The target is a type 1 periplasmic binding fold superfamily protein from Owenweeksia hongkongensis.

Target sequence: MRGLFIIIVFSSLFSCSKDEDQLSEVPSLELISIGPNSVVQFEDSVVIRLAYEDGDGDLGGFPADSVNLFVVDNRNGVPFEFRIQELVPGGAEVPIKGTLSITLQNLFLTGNGSQENATFNIYAYDRAGNKSNVVKTPGVTVLE

Starting minibinder: ELEFDIDVQPYGGDTWSWVRVRKNRREWYLIYRQRRDDPEPELVEIREPGSGRPLSLEEFLAAILA

In silico complex, binder last:
């Protein structure tokens, strides 16, 4: 009877220690650049460059056929939607970092004026459903 | 440390794109084809600059996971 009780307690301790093998980190984004500083509506594109870090390499790839990167236009709350593909084939969990280069096309004036200041909120999801921190860009002037 | 530089394409586009992978002093390019009617970019080719041929997926995985 003594040995059965010890086994039960020991099993509980093993369950509690599994978290040390979890490399699931919230993906981290940092703005490198956004440009150009001004764009002509419908003609010019904006390029956003971000540094990212993901401790378990699960940025991208899931869910299947779904967007996982969002660039929200703060003028109207409308997202540009992107999909980052699976980066490490075969599902290996390794720390990754690097850059994301994002091109926004077809920007336009949302109101009646001849120019606007556009900022963007940017975030991504990993395969575990963790949301990154939100990056807010400096303004880009959208011209008529 | 394993670095991926990703050229992110709009969902639903019809385009070519690439991902640059760097580890130590080596680099590779993963070349993707995104078709208008297929939401998932397809890995088409893996190149190591200076090599005379593309790598297989197995060769690439062995190199980055070593």
């Amino acid at each position: 009877m003594r040995g059965l009780f010890i086994i039960i307690v020991f099993s509980s301790l093993f369950s509690c220690s599994k978290d040390e093998d979890q490399l699931s980190e919230v993906p981290s984004l940092e703005l490198i650049s956004i440009g150009p500083n001004s764009v002509v509506q419908f003609e010019d594109s904006v390029v956003i460059r971000l540094a990212y870090e993901d401790g378990d390499g699960d940025l991208g790839g899931f869910p299947a056929d779904s967007v996982n990167l969002f660039v929200v236009d703060n003028r109207n709350g409308v997202p540009f939607e992107f999909r980052i593909q699976e980066l490490v084939p075969g599902g290996a969990e390794v720390p990754i970092k690097g850059t994301l280069s994002i091109t926004l096309q077809n920007l336009f004036l949302t109101g009646n004026g001849s120019q606007e200041n556009a900022t963007f909120n940017i975030y991504a999801y990993d395969r575990a459903g963790n949301k990154s921190n939100v990056v807010k860009t400096p303004g880009v002037t959208v011209l008529e | 440390e394993l670095e991926f530089d990703i050229d992110v394409q709009p969902y639903g586009g019809d385009t070519w794109s690439w991902v640059r992978v760097r580890k130590n002093r080596r680099e590779w390019y993963l070349i993707y084809r995104q078709r208008r009617d297929d939401p998932e970019p397809e890995l088409v080719e893996i190149r190591e600059p200076g090599s005379g041929r593309p790598l297989s997926l197995e060769e690439f995985l062995a190199a980055i996971l070593a």

All structures and outcomes here are model predictions, untested by experiment.

## Mutant 1

Q: Binder F4 packs against target L87, V88 and I96, Y32 rests on target Q85, and V19 grazes it. What does F4D/V19S/Y32L do?

A: Computed binding goes down sharply, with no reliable pose. Putting a charge against a hydrophobic patch is a likely cause, though the other mutations may contribute.

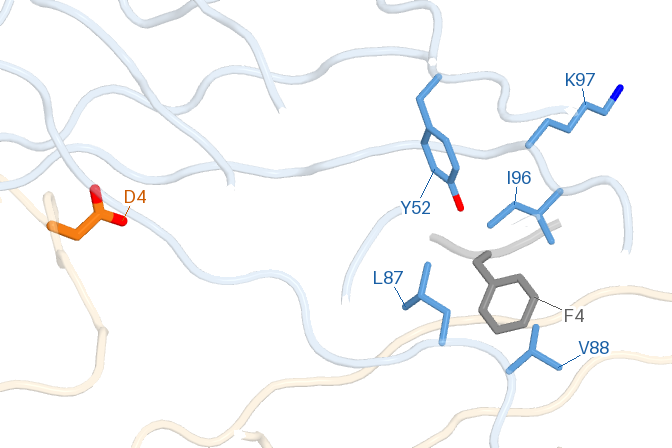
F4D overlaid on the starting pose near target Y52, L87, V88 and I96, with the old side chain gray, the new one orange and target residues blue. Each close-up shows one of several predicted models, with close polar atoms joined by dashes; only those that persist from model to model count as bonds in the text.

## Mutant 2

Q: Binder D5 hydrogen-bonds to target T99, Y11 contacts target D65, V67, E81 and R83, and I64 brushes target V88. How does D5E/Y11H/I64L fare?

A: It is a poorer predicted binder. E5 loses its hydrogen bonds, and neither H11 nor L64 keeps steady contact. Glutamate may be too long to engage T99 as aspartate does.

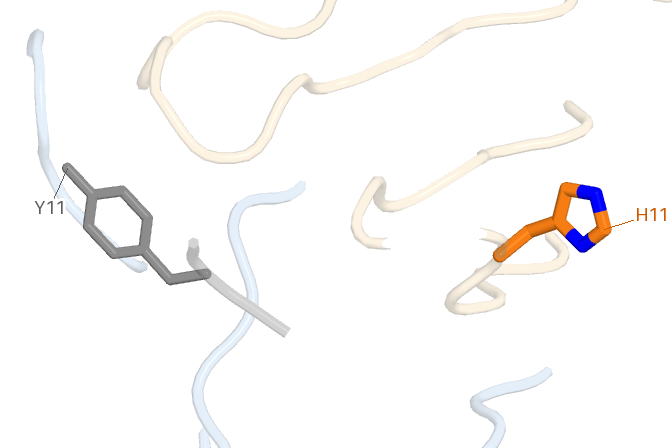
Y11H, with no target residue near enough to draw.

## Mutant 3

Q: Binder E1 and E3 lie against target K97, E1 forming a salt bridge, while Q9 skims target F82 and R83. What follows from E1V/E3R/Q9E?

A: It is predicted to impair binding severely, and no dependable pose emerges. Removing two acids and adding arginine beside a lysine plausibly turns attraction into repulsion.

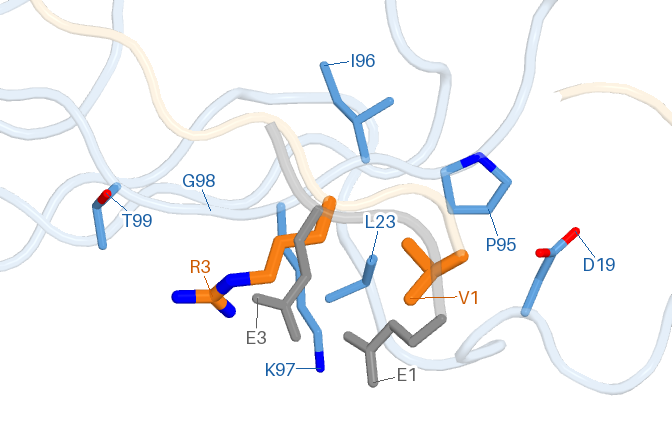
E1V and E3R near target P95, I96 and K97.

## Mutant 4

Q: Binder P41 packs on target Q85. Helix residue I64 lightly touches target V88, and L65 target A92 and V94. What about P41A/I64V/L65E?

A: The combination is computed to be highly unfavorable, leaving the pose uncertain. Such light contacts explain little, although losing proline could loosen the binder's loop.

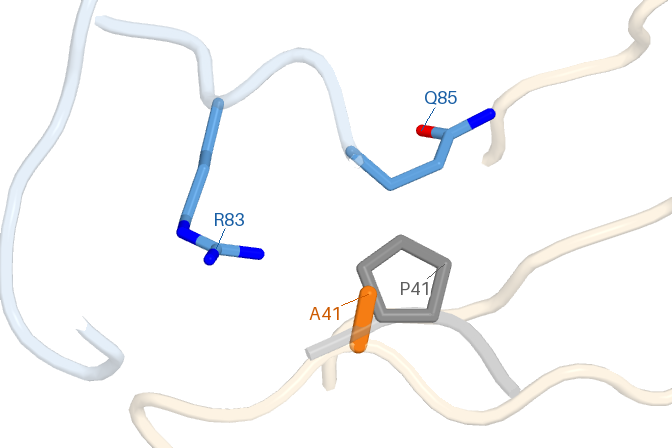
P41A near target R83 and Q85.

## Mutant 5

Q: Binder E3 lies on target K97, Q9 skims target F82 and R83, and L65 grazes target A92 and V94. What does E3Y/Q9N/L65R change?

A: Computed binding holds about level, so the starting design remains the running best. Y3 covers target K97 and G98, while N9 and R65 make only glancing contact. Binder I6 and Y11 lose some contacts, perhaps offsetting any gain.

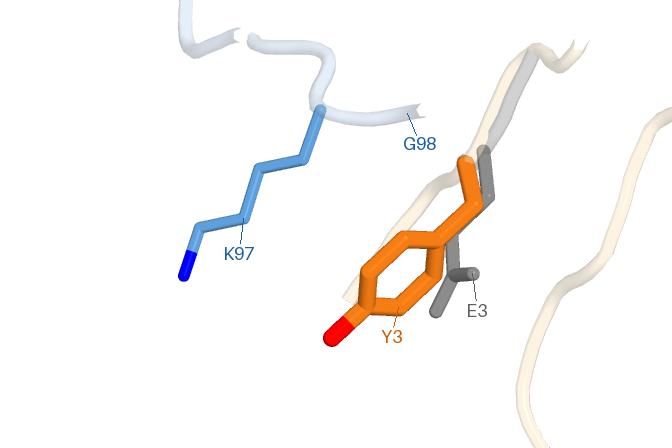
E3Y beside target K97 and G98.

## Mutant 6

Q: Binder V8 packs among target L69, F82, I84, L100 and I102, T15 has no steady partner, and P39 touches target D65. How does V8I/T15L/P39V compare?

A: Computed binding goes up, and this becomes the running best. I8 packs only on target F82 and L100 but adds a backbone hydrogen bond to T103. L15 reaches target F82, and V39 adds target S66. Longer strand pairing and more cover for F82 may outweigh the contacts that binder Y11 loses.

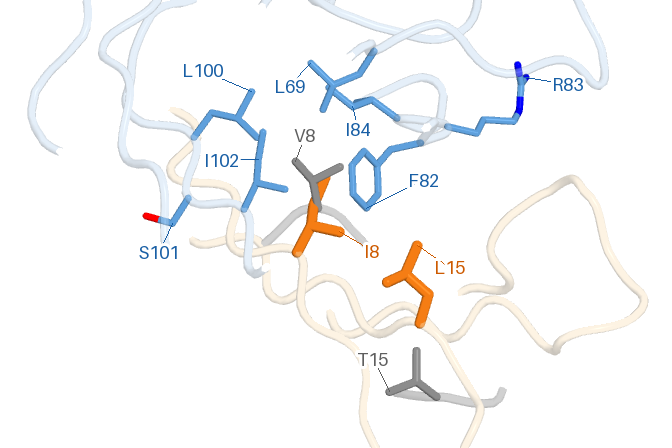
V8I and T15L near target F82, L100 and I102.

## Mutant 7

Q: Binder L2 packs on target V94 and pairs with the backbone of K97. Binder Q9 rests on target T103, and P41 on target R83 and Q85. What comes of L2I/Q9T/P41Q?

A: This is a better predicted binder and the new running best. I2 adds a backbone hydrogen bond to target P95, T9 hydrogen-bonds to target T103, and Q41 to target Q85 and the backbone of R83. Isoleucine and threonine favor strands, which may help, but no single mutation can be credited.

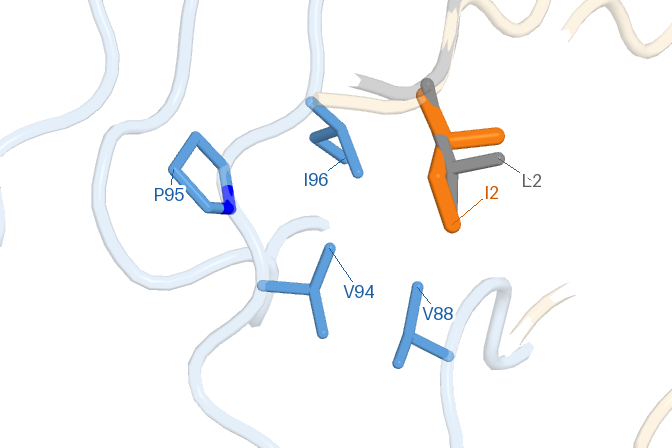
L2I beside target V88, V94, P95 and I96.

## Mutant 8

Q: Binder E1 touches target P95 and K97, F4 sits against target L87, V88 and I96, and L65 meets target P89. What does E1T/F4H/L65K do?

A: It is predicted to diminish binding greatly. T1 shifts to target I96, and K65 loses contact. H4 gains hydrogen bonds to the target backbone but leaves V88, suggesting that polar bonds poorly replace phenylalanine's packing.

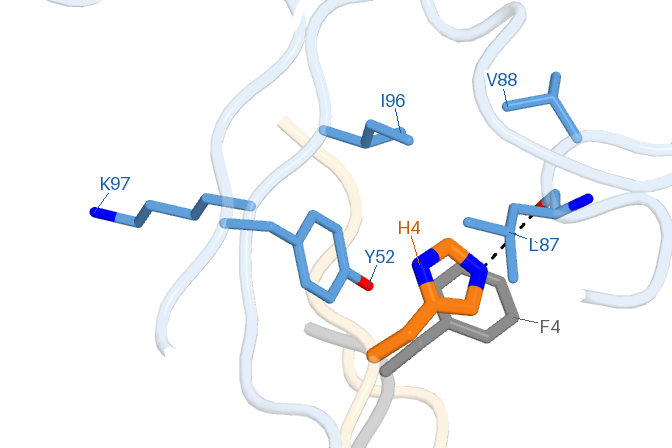
F4H among target Y52, L87, V88 and I96.

## Mutant 9

Q: Binder E3 grazes target K97 and G98, I6 packs on target L87 and L100, and P10 on target T103 and Q105. How does E3I/I6L/P10K fare?

A: Computed binding goes down steeply, without a trustworthy pose. All three lie in the strand that pairs with the target. Leucine's different branching may fit poorly at position 6, but that is not isolated.

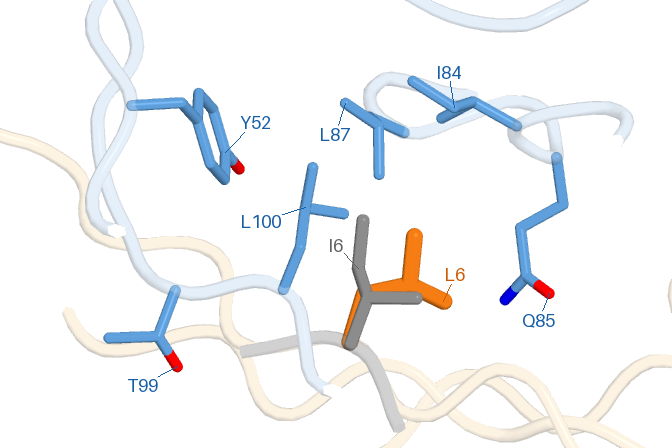
I6L near target Y52, L87 and L100.

## Mutant 10

Q: Binder F4 covers target L87, V88 and I96, L15 packs on target F82, and L65 on target P89. What happens with F4Y/L15E/L65K?

A: The result is a much poorer predicted binder, in a different pose. Y4 and K65 have no steady partners, while E15 forms a salt bridge with target R49 and touches S101. Making three hydrophobic contacts more polar probably undermines the original site.

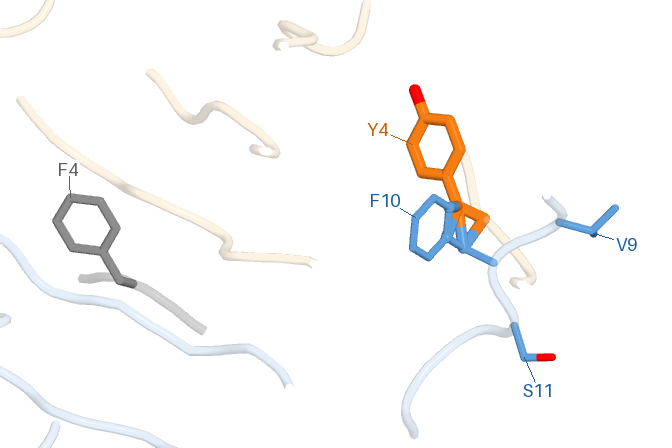
F4Y in an overlay, near target V9, F10 and S11.

## Mutant 11

Q: Binder I2 packs on target V94, Q34 brushes target R83, and V39 meets target D65, S66 and R83. What is the effect of I2V/Q34L/V39A?

A: It is computed to be very unfavorable, and no convincing pose is found. Shrinking two contacting side chains may remove packing at both ends of the interface.

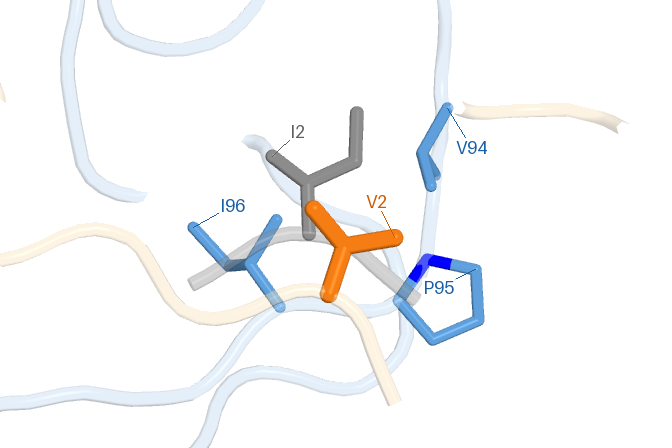
I2V beside target V94, P95 and I96.

## Mutant 12

Q: Binder F4 lies against target L87, V88 and I96, D5 hydrogen-bonds to target T99, and V39 touches target D65, S66 and R83. What about F4L/D5Q/V39F?

A: It is predicted to impair binding heavily. L4 packs on target Y52 and L87 but misses V88 and I96, and F39 moves to target V67 and E81. Q5, like E5 earlier, barely contacts T99. Hydrophobicity alone seems insufficient at position 4, and length seems to matter at 5.

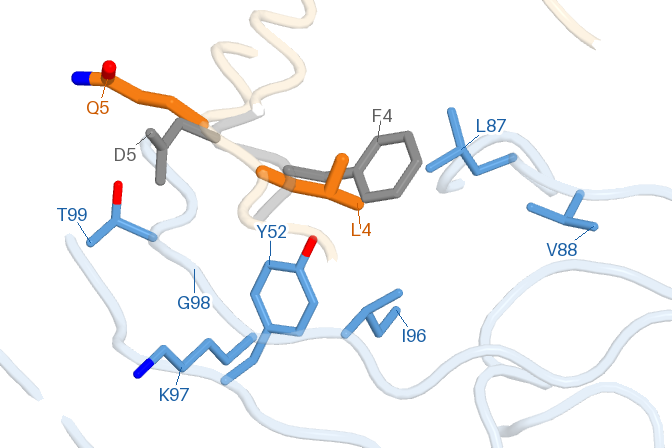
F4L and D5Q near target Y52, L87, I96 and T99.

## Mutant 13

Q: Binder E1 touches target P95 and K97, L15 packs on target F82, and Q41 hydrogen-bonds to target R83 and Q85. How does E1R/L15F/Q41R compare?

A: Computed binding goes down a long way, and the pose is unresolved. The new arginines would sit near target K97 and R83, so repulsion is a reasonable guess.

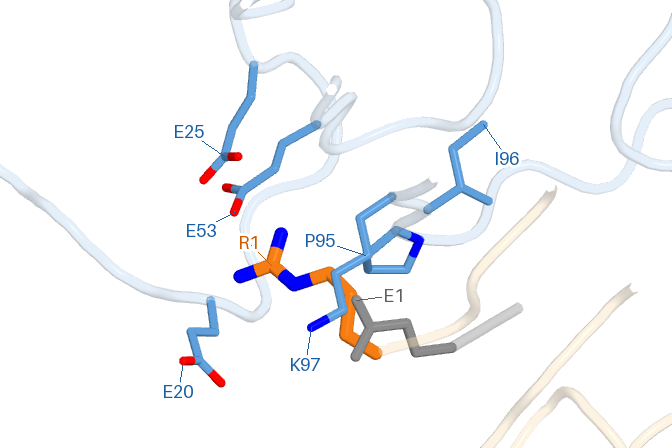
E1R near target E20, E25, E53 and K97.

## Mutant 14

Q: Binder I2 packs on target V94, D7 skims target S101, and Y32 rests on target Q85. What does I2V/D7L/Y32L do?

A: It is a far poorer predicted binder. Yet V2 and L32 keep their partners, and L7 packs on target S101. Binder T9 stops packing on target T103, but the contacts hardly explain so large a drop.

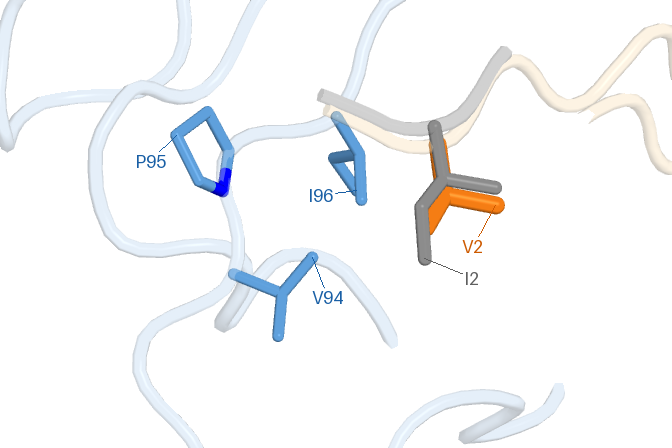
I2V next to target V94, P95 and I96.

## Mutant 15

Q: Binder P10 touches target T103 and Q105, V19 has no steady partner, and Q41 hydrogen-bonds to target R83 and Q85. What follows from P10Y/V19L/Q41P?

A: It is predicted to boost binding and becomes the running best. Y10 packs on target E81 and F82 and hydrogen-bonds to the E81 backbone. L19 grazes target Q85 and L87, while the restored P41 only packs on Q85. Binder D7 gains a hydrogen bond to target S101. Tyrosine's ring may take over from binder L15, which leaves F82, though the credit cannot be divided.

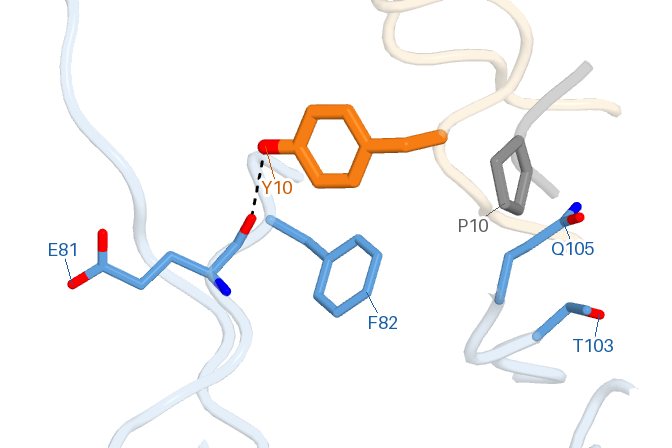
P10Y near target E81, F82, T103 and Q105.

## Mutant 16

Q: Binder G12, L30 and L43 make no steady contact with the target. What is the effect of G12R/L30I/L43E?

A: It is predicted to diminish binding drastically, with no credible pose. Interface contacts offer no explanation. Replacing a loop glycine and putting a charge on a strand may disturb the binder's own fold.

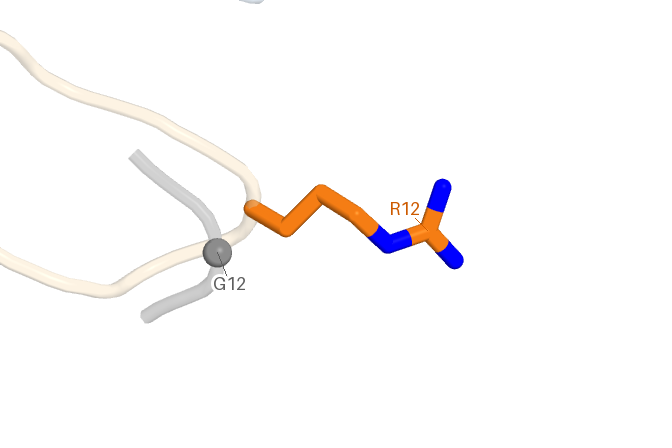
G12R overlaid on the earlier pose, with no target residue near enough to draw.

## Mutant 17

Q: Binder E1 touches target P95 and K97, while L57 and F60 lack steady partners. How does E1M/L57R/F60Y fare?

A: Computed binding is essentially unchanged, and the running best stays. M1 adds target L23 and I96, Y60 brushes target L87, and R57 makes no steady contact. Extra packing at an exposed chain end may be worth little.

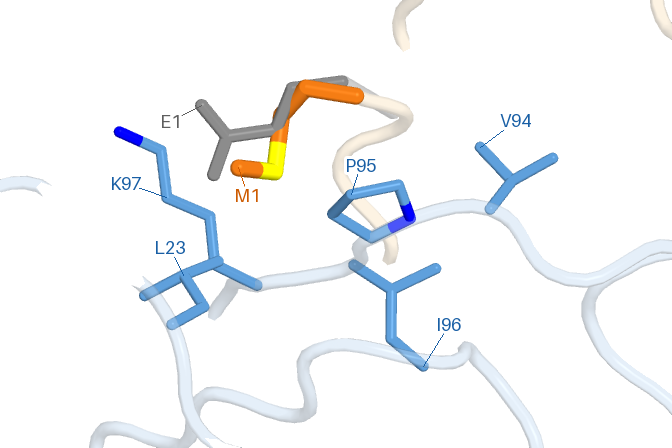
M1 replacing E1 (E1M) near target L23, P95, I96 and K97.

## What the target wants

The best design overall is mutant 15, a far better predicted binder than the start. It carries L2I/V8I/Q9T/P10Y/T15L/V19L/P39V.

Final sequence: EIEFDIDITYYGGDLWSWLRVRKNRREWYLIYRQRRDDVEPELVEIREPGSGRPLSLEEFLAAILA

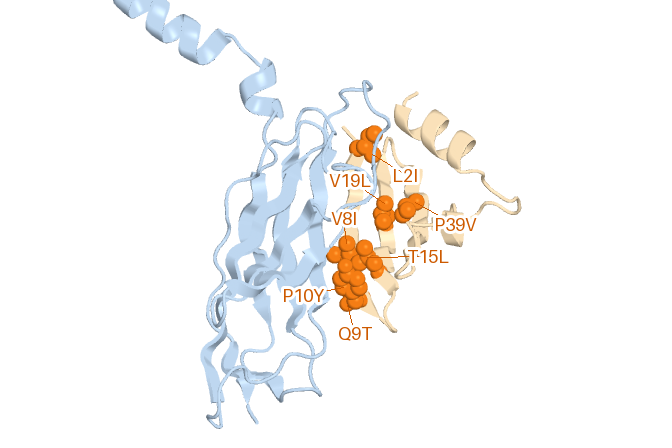
The final complex, with the target pale blue, the binder pale orange and side chains that differ from the start as orange spheres.

Mutations always came in threes, so preferences at single positions are inferences. The predictions favor a binder strand that pairs backbone to backbone with the target from P95 to T103. Its even positions supply hydrophobic packing: I2 on target V94, F4 on L87, V88 and I96, I6 on Y52, L87 and L100, I8 on F82 and I102, and Y10 on E81 and F82. Between them, the short polar D5, D7 and T9 hydrogen-bond to target T99, S101 and T103.

Around this strand, binder Y32 and P41 pack on target Q85, E40 forms a salt bridge with target R83, and L61 and L65 cover target P89.

The predictions argue most consistently against replacing binder F4, since all four substitutes appear in much poorer predicted binders. They also disfavor valine at binder position 2, longer side chains at 5, leucine at 32, arginine near target K97 or R83, and changes that may unsettle the binder's fold.